The target is a DinB family protein from Bacillales: MNELIFRLSQIIDALPPELEALSETALASRPSPNKWSSKEILGHLCDSAIHNLTRFIHAQMEEAPFSIQKYDQNQWVRLQHYQLAPITDIIPFWIYLNKSILRIISAIPQEKCTTVCILPNGDTVTLQWLVSDYLTQMEHHLQQMAENLKLGGKS

The starting design is a 94-residue minibinder: DDEDALFDRYDPLSRRAQAIEASGDDDDASTRFALMLMRRAGEARDDLLSADDDSEEKRDARAILRFLLFILAHLFASDDDDDEDEFADALDDY

Structure prediction before any mutation:
């Protein structure tokens, strides 16, 4: 758990200045009509934080096993209107959601780390694995943000 | 200056990418993705060097290069965990 706490803390500190340096044009560019822009990917990371914050709390409150539910990621990104929102609204939202998650995971008692969770596909995992997967998914999405960035006016 | 700091970060990563390409050790999806991002970083570096001083194009190229180098540093510093290869396929979900 301590390594996961350190990794998340480092990302919270390091990522915002890098995003603030980027133009709205670069962030809002979609690589194709059916792909998210980098701004929409950051928005999805906010939605992922909302859902995983809830999961981390519920897994500690409920009798094991705790069942994880999917949500419709595309509808969430659309209904949040991230593509039209200014990046200056989205960055603080991401920061404070993840600071809350950092506080929650830092306080998980060691005996709760092995709490059994059931994934939507029926597989069983631990709460510690769920926290690890949250960070792995975040890191993969940051890579997708990098892939989707375009210099202004270039196709 | 700020450009010198970016090039100090760029050059070691570029050399590492060239060594991977020369050795042919680029079989996995994570390594191929890192090499693709390194090519994008090279394009941003070229745009930075060719852009007019104080232009919006120069600021954009610098910011994109900064972000790419931030991601590439994490990719090259990450532990070699096979689980990441399966999640690389999920990057195409949207």
């Amino acid at each position: 758990m301590n390594e996961l706490i350190f990794r998340l803390s480092q990302i919270i500190d390091a990522l915002p200045p890098e995003l603030e340096a980027l133009s709205e044009t670069a962030l809002a560019s979609r690589p194709s009509p059916n792909k998210w822009s980098s701004k929409e990917i950051l928005g999805h990371l906010c939605d992922s934080a909302i859902h995983n914050l809830t999961r981390f709390i519920h897994a500690q409150m409920e009798e094991a096993p705790f069942s994880i539910q999917k949500y419709d990621q595309n509808q969430w990104v659309r209904l949040q209107h991230y593509q039209l929102a200014p990046i200056t609204d989205i960055i603080p939202f991401w920061i404070y959601l993840n600071k809350s998650i950092l506080r929650i995971i830092s306080a998980i008692p060691q005996e709760k780390c092995t709490t059994v969770c059931i994934l939507p596909n029926g597989d069983t995992v631990t709460l510690q694995w769920l926290v690890s997967d949250y960070l792995t998914q975040m890191e993969h999405h940051l890579q997708q943000m990098a892939e989707n960035l375009k210099l202004g006016g270039k196709s | 200056d700020d450009e010198d700091a970016l090039f100090d970060r760029y050059d070691p990563l570029s050399r590492r990418a060239q060594a991977i390409e020369a050795s042919g050790d680029d079989d996995d999806a994570s390594t191929r993705f890192a090499l693709m991002l390194m090519r994008r970083a090279g394009e941003a570096r070229d745009d930075l060097l060719s852009a007019d001083d104080d232009s919006e194009e120069k600021r954009d190229a610098r910011a994109i290069l900064r972000f790419l180098l931030f991601i590439l540093a994490h990719l090259f510093a990450s532990d070699d965990d096979d689980d990441e290869d399966e999640f690389a396929d999920a990057l195409d979900d949207y």

The binder's third helix lies across two helical stretches of the target, around Ala14 to Ala21 and Leu142 to Ala146. Its second helix meets target Glu147 and the loop bearing Leu151, while its tail reaches target Trp36 and His141. Nothing here is measured: every structure and every effect on binding is computed.

## Design 1: F70Y + L75S

According to the model, F70Y + L75S probably leaves the binder holding the target less tightly. On the third helix, Tyr70 keeps the phenylalanine's contacts with target Ala14, Leu15 and Glu18, while Ser75 replaces packing against target Gln143 with a hydrogen bond. That bond may be poor compensation for leucine's nonpolar surface, but the two mutations are not separated.

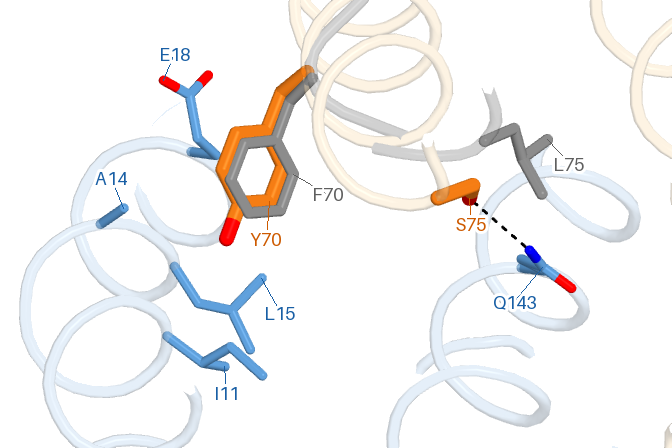
F70Y + L75S near target Ala14, Leu15, Glu18 and Gln143, with old side chains gray, new ones orange and target residues blue. These views use one predicted model apiece and draw its polar contacts as dashes; the text follows the consensus of the predictions, so the two can differ.

## Design 2: F67Q + L68M + F87Y

All told, F67Q + L68M + F87Y is predicted to bind far more weakly, and no reliable pose emerges. Binder Phe67 ordinarily bridges both target helices, touching residues that include Leu19, Met145 and Ala146. Polar glutamine seems ill suited there, although binder Leu68, against target Ala146, and Phe87, against target Thr136 and His140, also change.

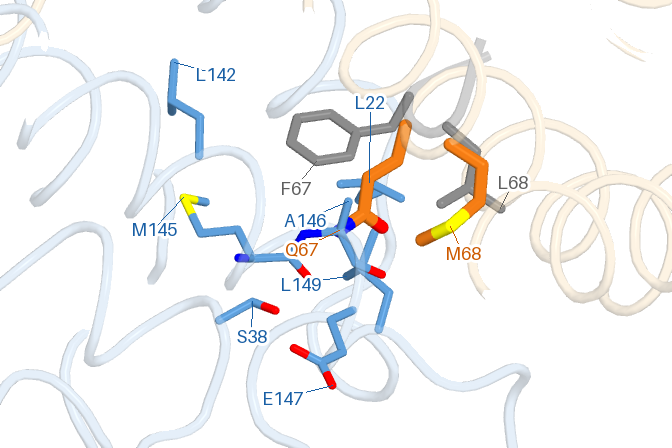
F67Q and L68M laid onto the earlier pose, near target Leu22, Met145, Ala146 and Leu149.

## Design 3: F70M

In the modelled complex, F70M binds less favorably than the best design so far, still the starting sequence. Binder Met70 retains target Ala14 and Glu18 but loses Leu15. The pose shifts, drawing binder Phe67 off target Glu18 and Leu19, and moving binder Tyr94 toward target Arg55 and Leu119. A flexible chain may support this edge less well than a ring.

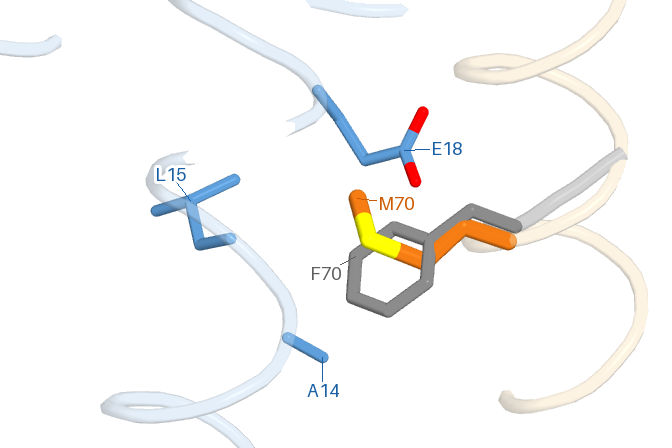
F70M beside target Ala14, Leu15 and Glu18.

## Design 4: F33A

The prediction for F33A is an improvement, making it the best design so far. On the second helix, Phe33 lay against target Gln143 and Glu147, whereas alanine only grazes Gln143. The binder resettles, with its Tyr94 leaving target His141 and Gln144 for Arg55, Leu119 and Pro120. Removing a bulky ring from polar neighbors may allow a better fit; the tail's move alone is a doubtful explanation, since F70M produces a similar one.

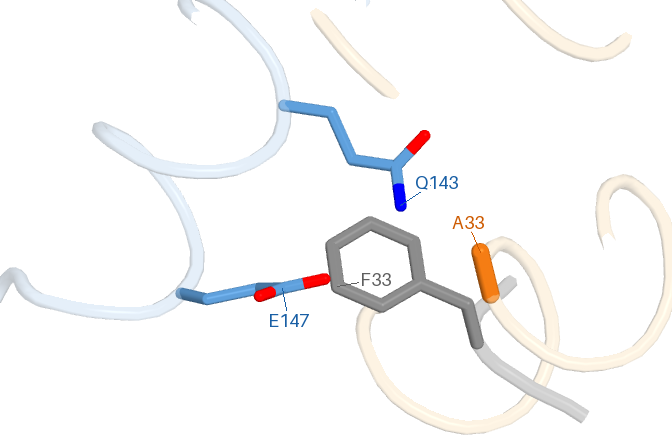
F33A beside target Gln143 and Glu147.

## Design 5: Y94R

The Y94R variant is expected to bind much like the best design so far. The binder's terminal tyrosine gives up hydrogen bonds to target Arg55 and Asp133 and packing around Leu119, and arginine rests against target Trp36 instead. As the pose shifts, binder Leu91 takes over target Leu119 and Pro120, perhaps offsetting the loss.

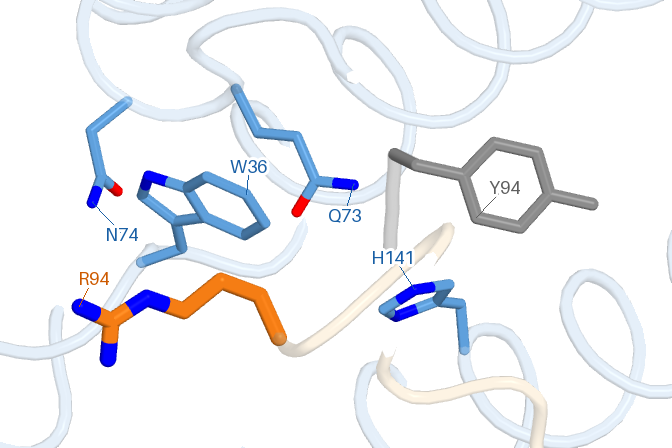
Y94R near target Trp36, Gln73, Asn74 and His141, with the old binder laid onto the new pose.

## Design 6: R40E + A63T

R40E + A63T probably leaves the binder far less tightly bound, as the model finds no dependable pose. Binder Arg40 donated hydrogen bonds to the backbone of target Glu147 and Leu149, where a helix ends and exposes its carbonyls. Glutamate cannot do this and may be repelled. Threonine at binder position 63 could also crowd target Ala21 and Leu22.

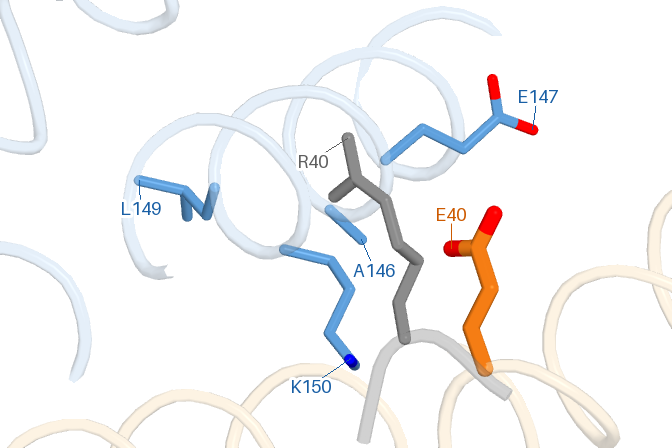
R40E near target Ala146, Glu147, Leu149 and Lys150.

## Design 7: I64L + I71H + L91R

Overall, I64L + I71H + L91R is predicted to bind much more weakly, with no trustworthy placement. Binder Ile71 sat against target Leu142, Gln143 and Ala146, a largely nonpolar patch that histidine may fit poorly. Reshaping binder Ile64 beside target Leu151, or adding charge at tail position 91, could contribute too.

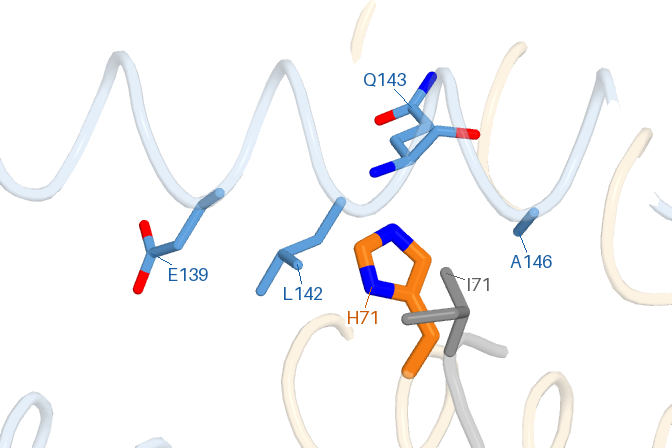
I71H near target Glu139, Leu142, Gln143 and Ala146.

## Design 8: E86V

In the computed complex, E86V binds about as favorably as the best design so far. Glu86, on the binder's fourth helix, has no persistent target contact, and valine merely brushes target His140. The position appears too peripheral to matter much.

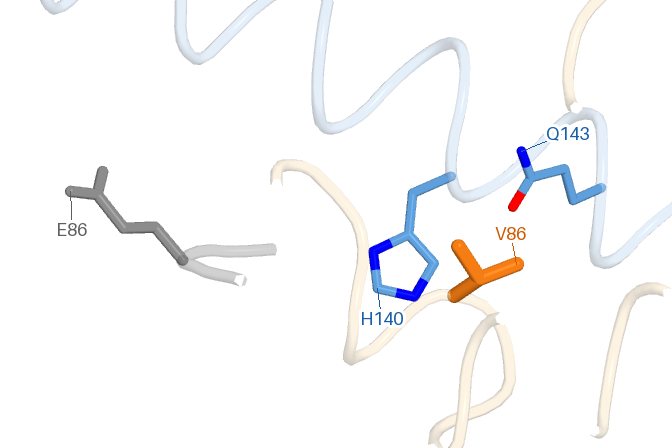
E86V near target His140 and Gln143, with the old binder laid onto the new pose.

## Design 9: E57L + F67L + F70A

For E57L + F67L + F70A, the prediction is a large setback. Binder Leu57 gains packing on target Leu151, but Leu67 reaches only the Leu15 to Leu19 side of the site, losing target Leu22, Met145, Ala146 and Leu149. Binder Ala70 scarcely meets the target, and the pose shifts. Shrinking both rings plausibly hollows out the interface, suggesting that hydrophobicity needs bulk behind it.

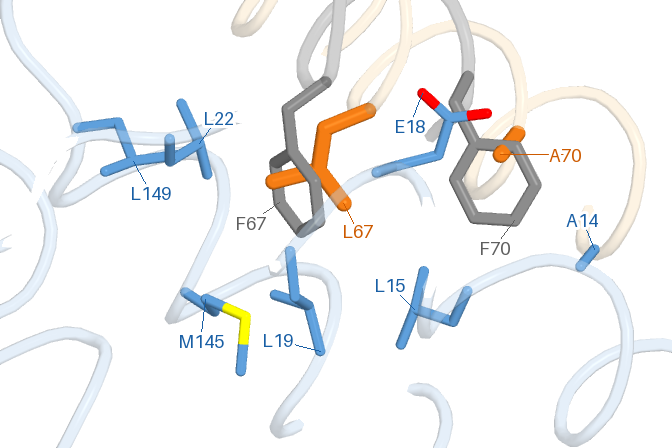
F67L and F70A near target Leu15, Glu18, Leu19, Leu22, Met145 and Leu149.

## Design 10: R66I + F70Y

The R66I + F70Y variant is predicted to be a far weaker binder than the best design so far. Isoleucine removes the salt bridge from binder Arg66 to target Glu18, and binder Tyr70 retains only target Ala14. Leaving the glutamate without its charged partner is a plausible cost, though the tyrosine may share responsibility.

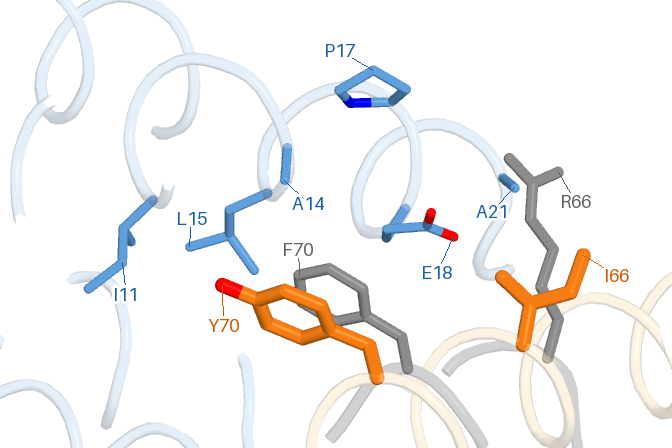
R66I + F70Y near target Ala14, Leu15, Glu18 and Ala21.

## Design 11: M36L

By the model's account, M36L probably leaves binding just as tight. Leucine on the second helix rests against target Glu147 as methionine did, a conservative exchange. Binder Arg40 loses its hydrogen bond to target Leu149 without evident penalty.

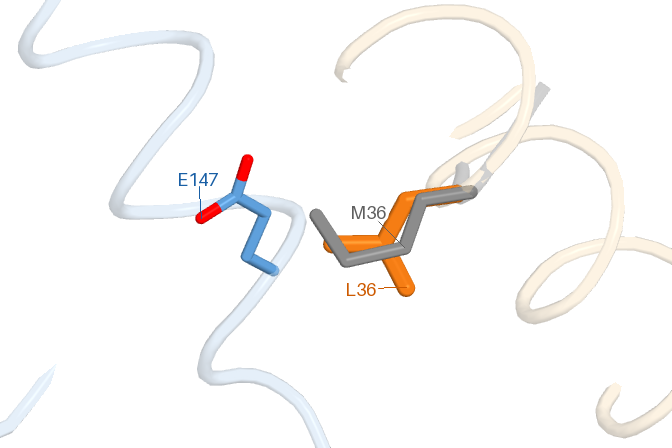
M36L beside target Glu147.

## Design 12: D93H

On balance, D93H is predicted to bind no differently. The tail's Asp93 hydrogen-bonded to target His44, His141 and Gln73, whereas histidine only skims target Lys70 and Gln73. Binder Asp47 and Ile64 also leave target Leu151. The contacts do not explain why these losses cost so little.

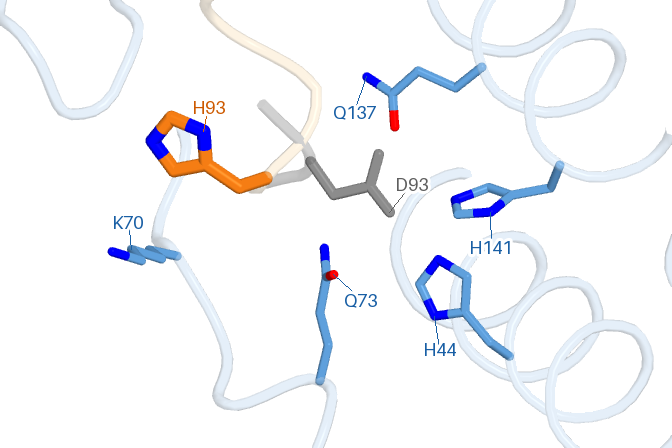
D93H near target His44, Lys70, Gln73 and His141.

## Design 13: A61S + F70L + F87L

In the modelled complex, A61S + F70L + F87L binds about as favorably as the best design so far. Binder Leu70 keeps target Ala14 and Leu15 while losing Glu18, and binder positions 61 and 87 make little contact before or after. Position 70 therefore seems not to require an aromatic ring, at least in this combination.

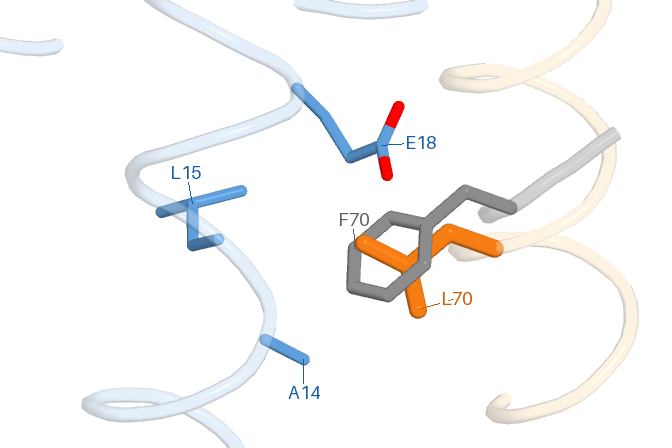
F70L beside target Ala14, Leu15 and Glu18.

## Design 14: L91V

The predicted result for L91V is a neutral change. Leu91, in the binder's tail, hardly touched target Gln137, while valine packs against target Trp129. The new nonpolar contact brings no clear benefit, perhaps because the tail has several comparable resting places.

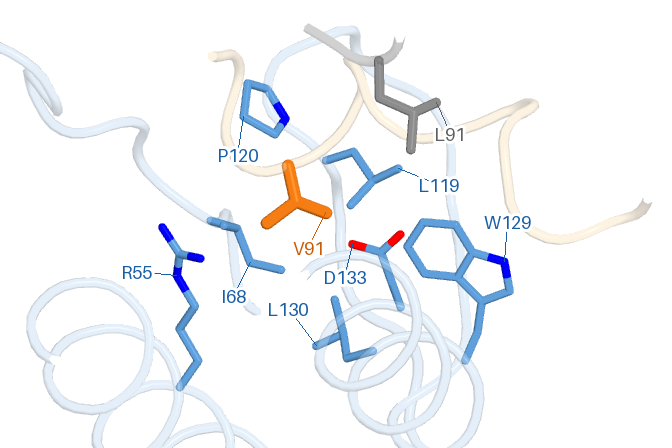
L91V near target Leu119, Pro120 and Trp129, with the old binder laid onto the new pose.

## Design 15: F70Y + L91A

The F70Y + L91A variant is expected to match the best design so far in binding. Binder Tyr70 holds target Ala14 and Glu18 but not Leu15, and binder Ala91 makes only glancing contacts. Tyrosine can evidently be tolerated, which points toward L75S and R66I in the earlier setbacks without isolating either. It also suggests that losing target Leu15 cannot alone explain F70M.

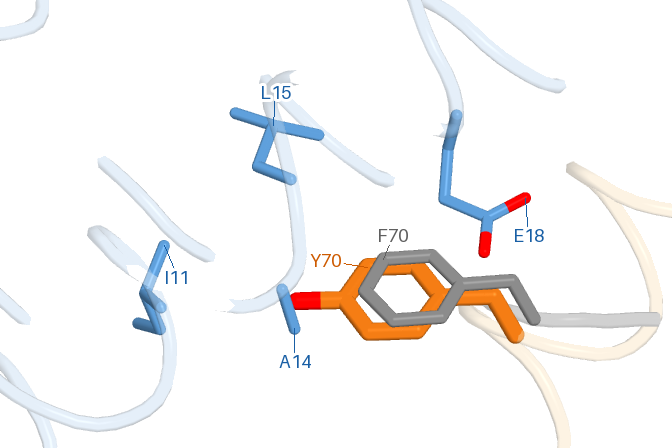
F70Y near target Ile11, Ala14, Leu15 and Glu18.

## Design 16: M36S + D47I + D81E

The model suggests that M36S + D47I + D81E tightens binding, and it becomes the best design so far, with F33A retained. On the second helix, Ile47 gives up a salt bridge to target Lys154 but stays against Leu151, which binder Ala44 now touches too. Binder Ser36 withdraws from target Glu147, and position 81 remains out of steady contact. A more hydrophobic setting for target Leu151 could explain the gain, though no mutation is tested alone.

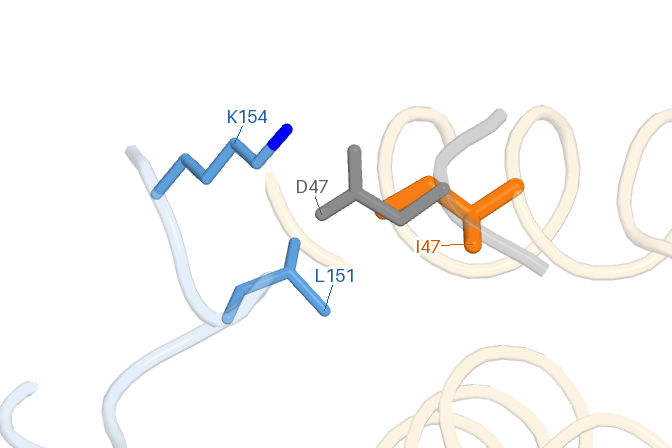
D47I beside target Leu151 and Lys154.

## Design 17: L37F

All told, L37F is predicted to bind more weakly. Phenylalanine on the second helix keeps the leucine's contacts with target Ala146 and Glu147 and adds Gln143, yet binder Tyr94 loses some of its hold on target Arg55 and Asp133. As at binder position 33, a ring may be too bulky for this face of the target helix.

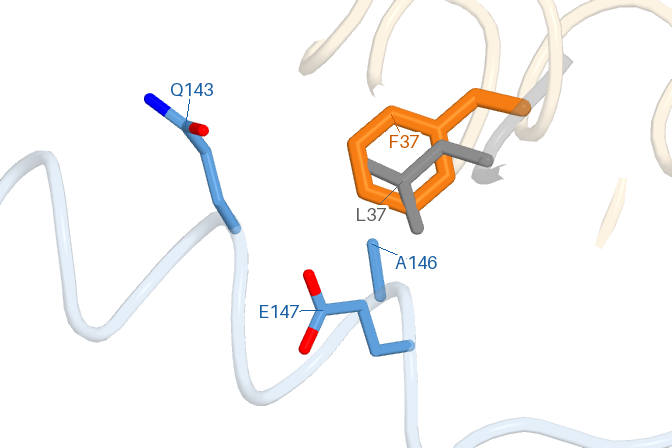
L37F beside target Gln143, Ala146 and Glu147.

## Design 18: R40K + Y94R

In the computed complex, R40K + Y94R binds more favorably than the best design so far and replaces it. Binder Lys40 hydrogen-bonds to the backbone of target Ala146, Glu147 and Leu149, where arginine had retained only the Leu149 bond, and packs against Leu151. The pose shifts: binder Arg94 lies on target Trp36 and hydrogen-bonds to Asn34, Asn74 and Gln144, while binder Leu91 takes up target Leu119.

Lysine's compact charged tip may suit the carbonyls at the helix end. Y94R was neutral alone, but in an earlier background, so the credit cannot be assigned to lysine with certainty.

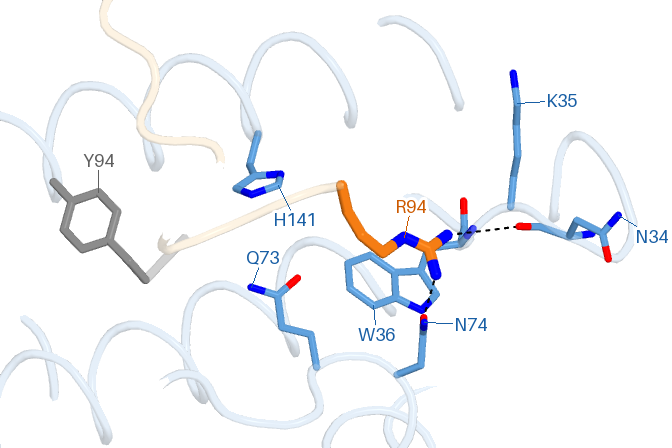
Y94R near target Asn34, Trp36 and Asn74, with the old binder laid onto the new pose.

## What the target favors

The best design overall carries F33A + M36S + R40K + D47I + D81E + Y94R and is predicted to bind far better than the start, with a confidently modelled interface: DDEDALFDRYDPLSRRAQAIEASGDDDDASTRAALSLMRKAGEARDILLSADDDSEEKRDARAILRFLLFILAHLFASDDEDDEDEFADALDDR

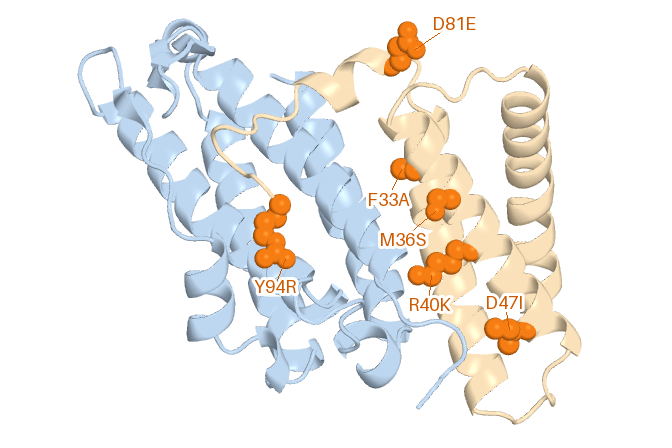
The final complex, with the target pale blue, the binder pale orange and side chains that differ from the start as orange spheres.

The predictions favor a nonpolar core on the binder's third helix, with Phe67 spanning the two target helices and Ile71 against target Leu142 and Ala146. Binder position 70 suits phenylalanine, with leucine or tyrosine tolerated in some combinations. Positive charge appears useful at binder position 66, opposite target Glu18, and at position 40, facing the backbone of target Ala146 to Leu149. Binder Ala44, Ile47 and Ile64 give target Leu151 nonpolar neighbors. The tail accepts varied side chains and placements.

The predictions disfavor phenylalanine at binder positions 33 and 37, where alanine and leucine respectively fare better, and methionine at 70. With less certainty, because these mutations come in groups, they also argue against shrinking the core, making positions 67, 71 or 75 polar, removing the charge at 66 or reversing it at 40.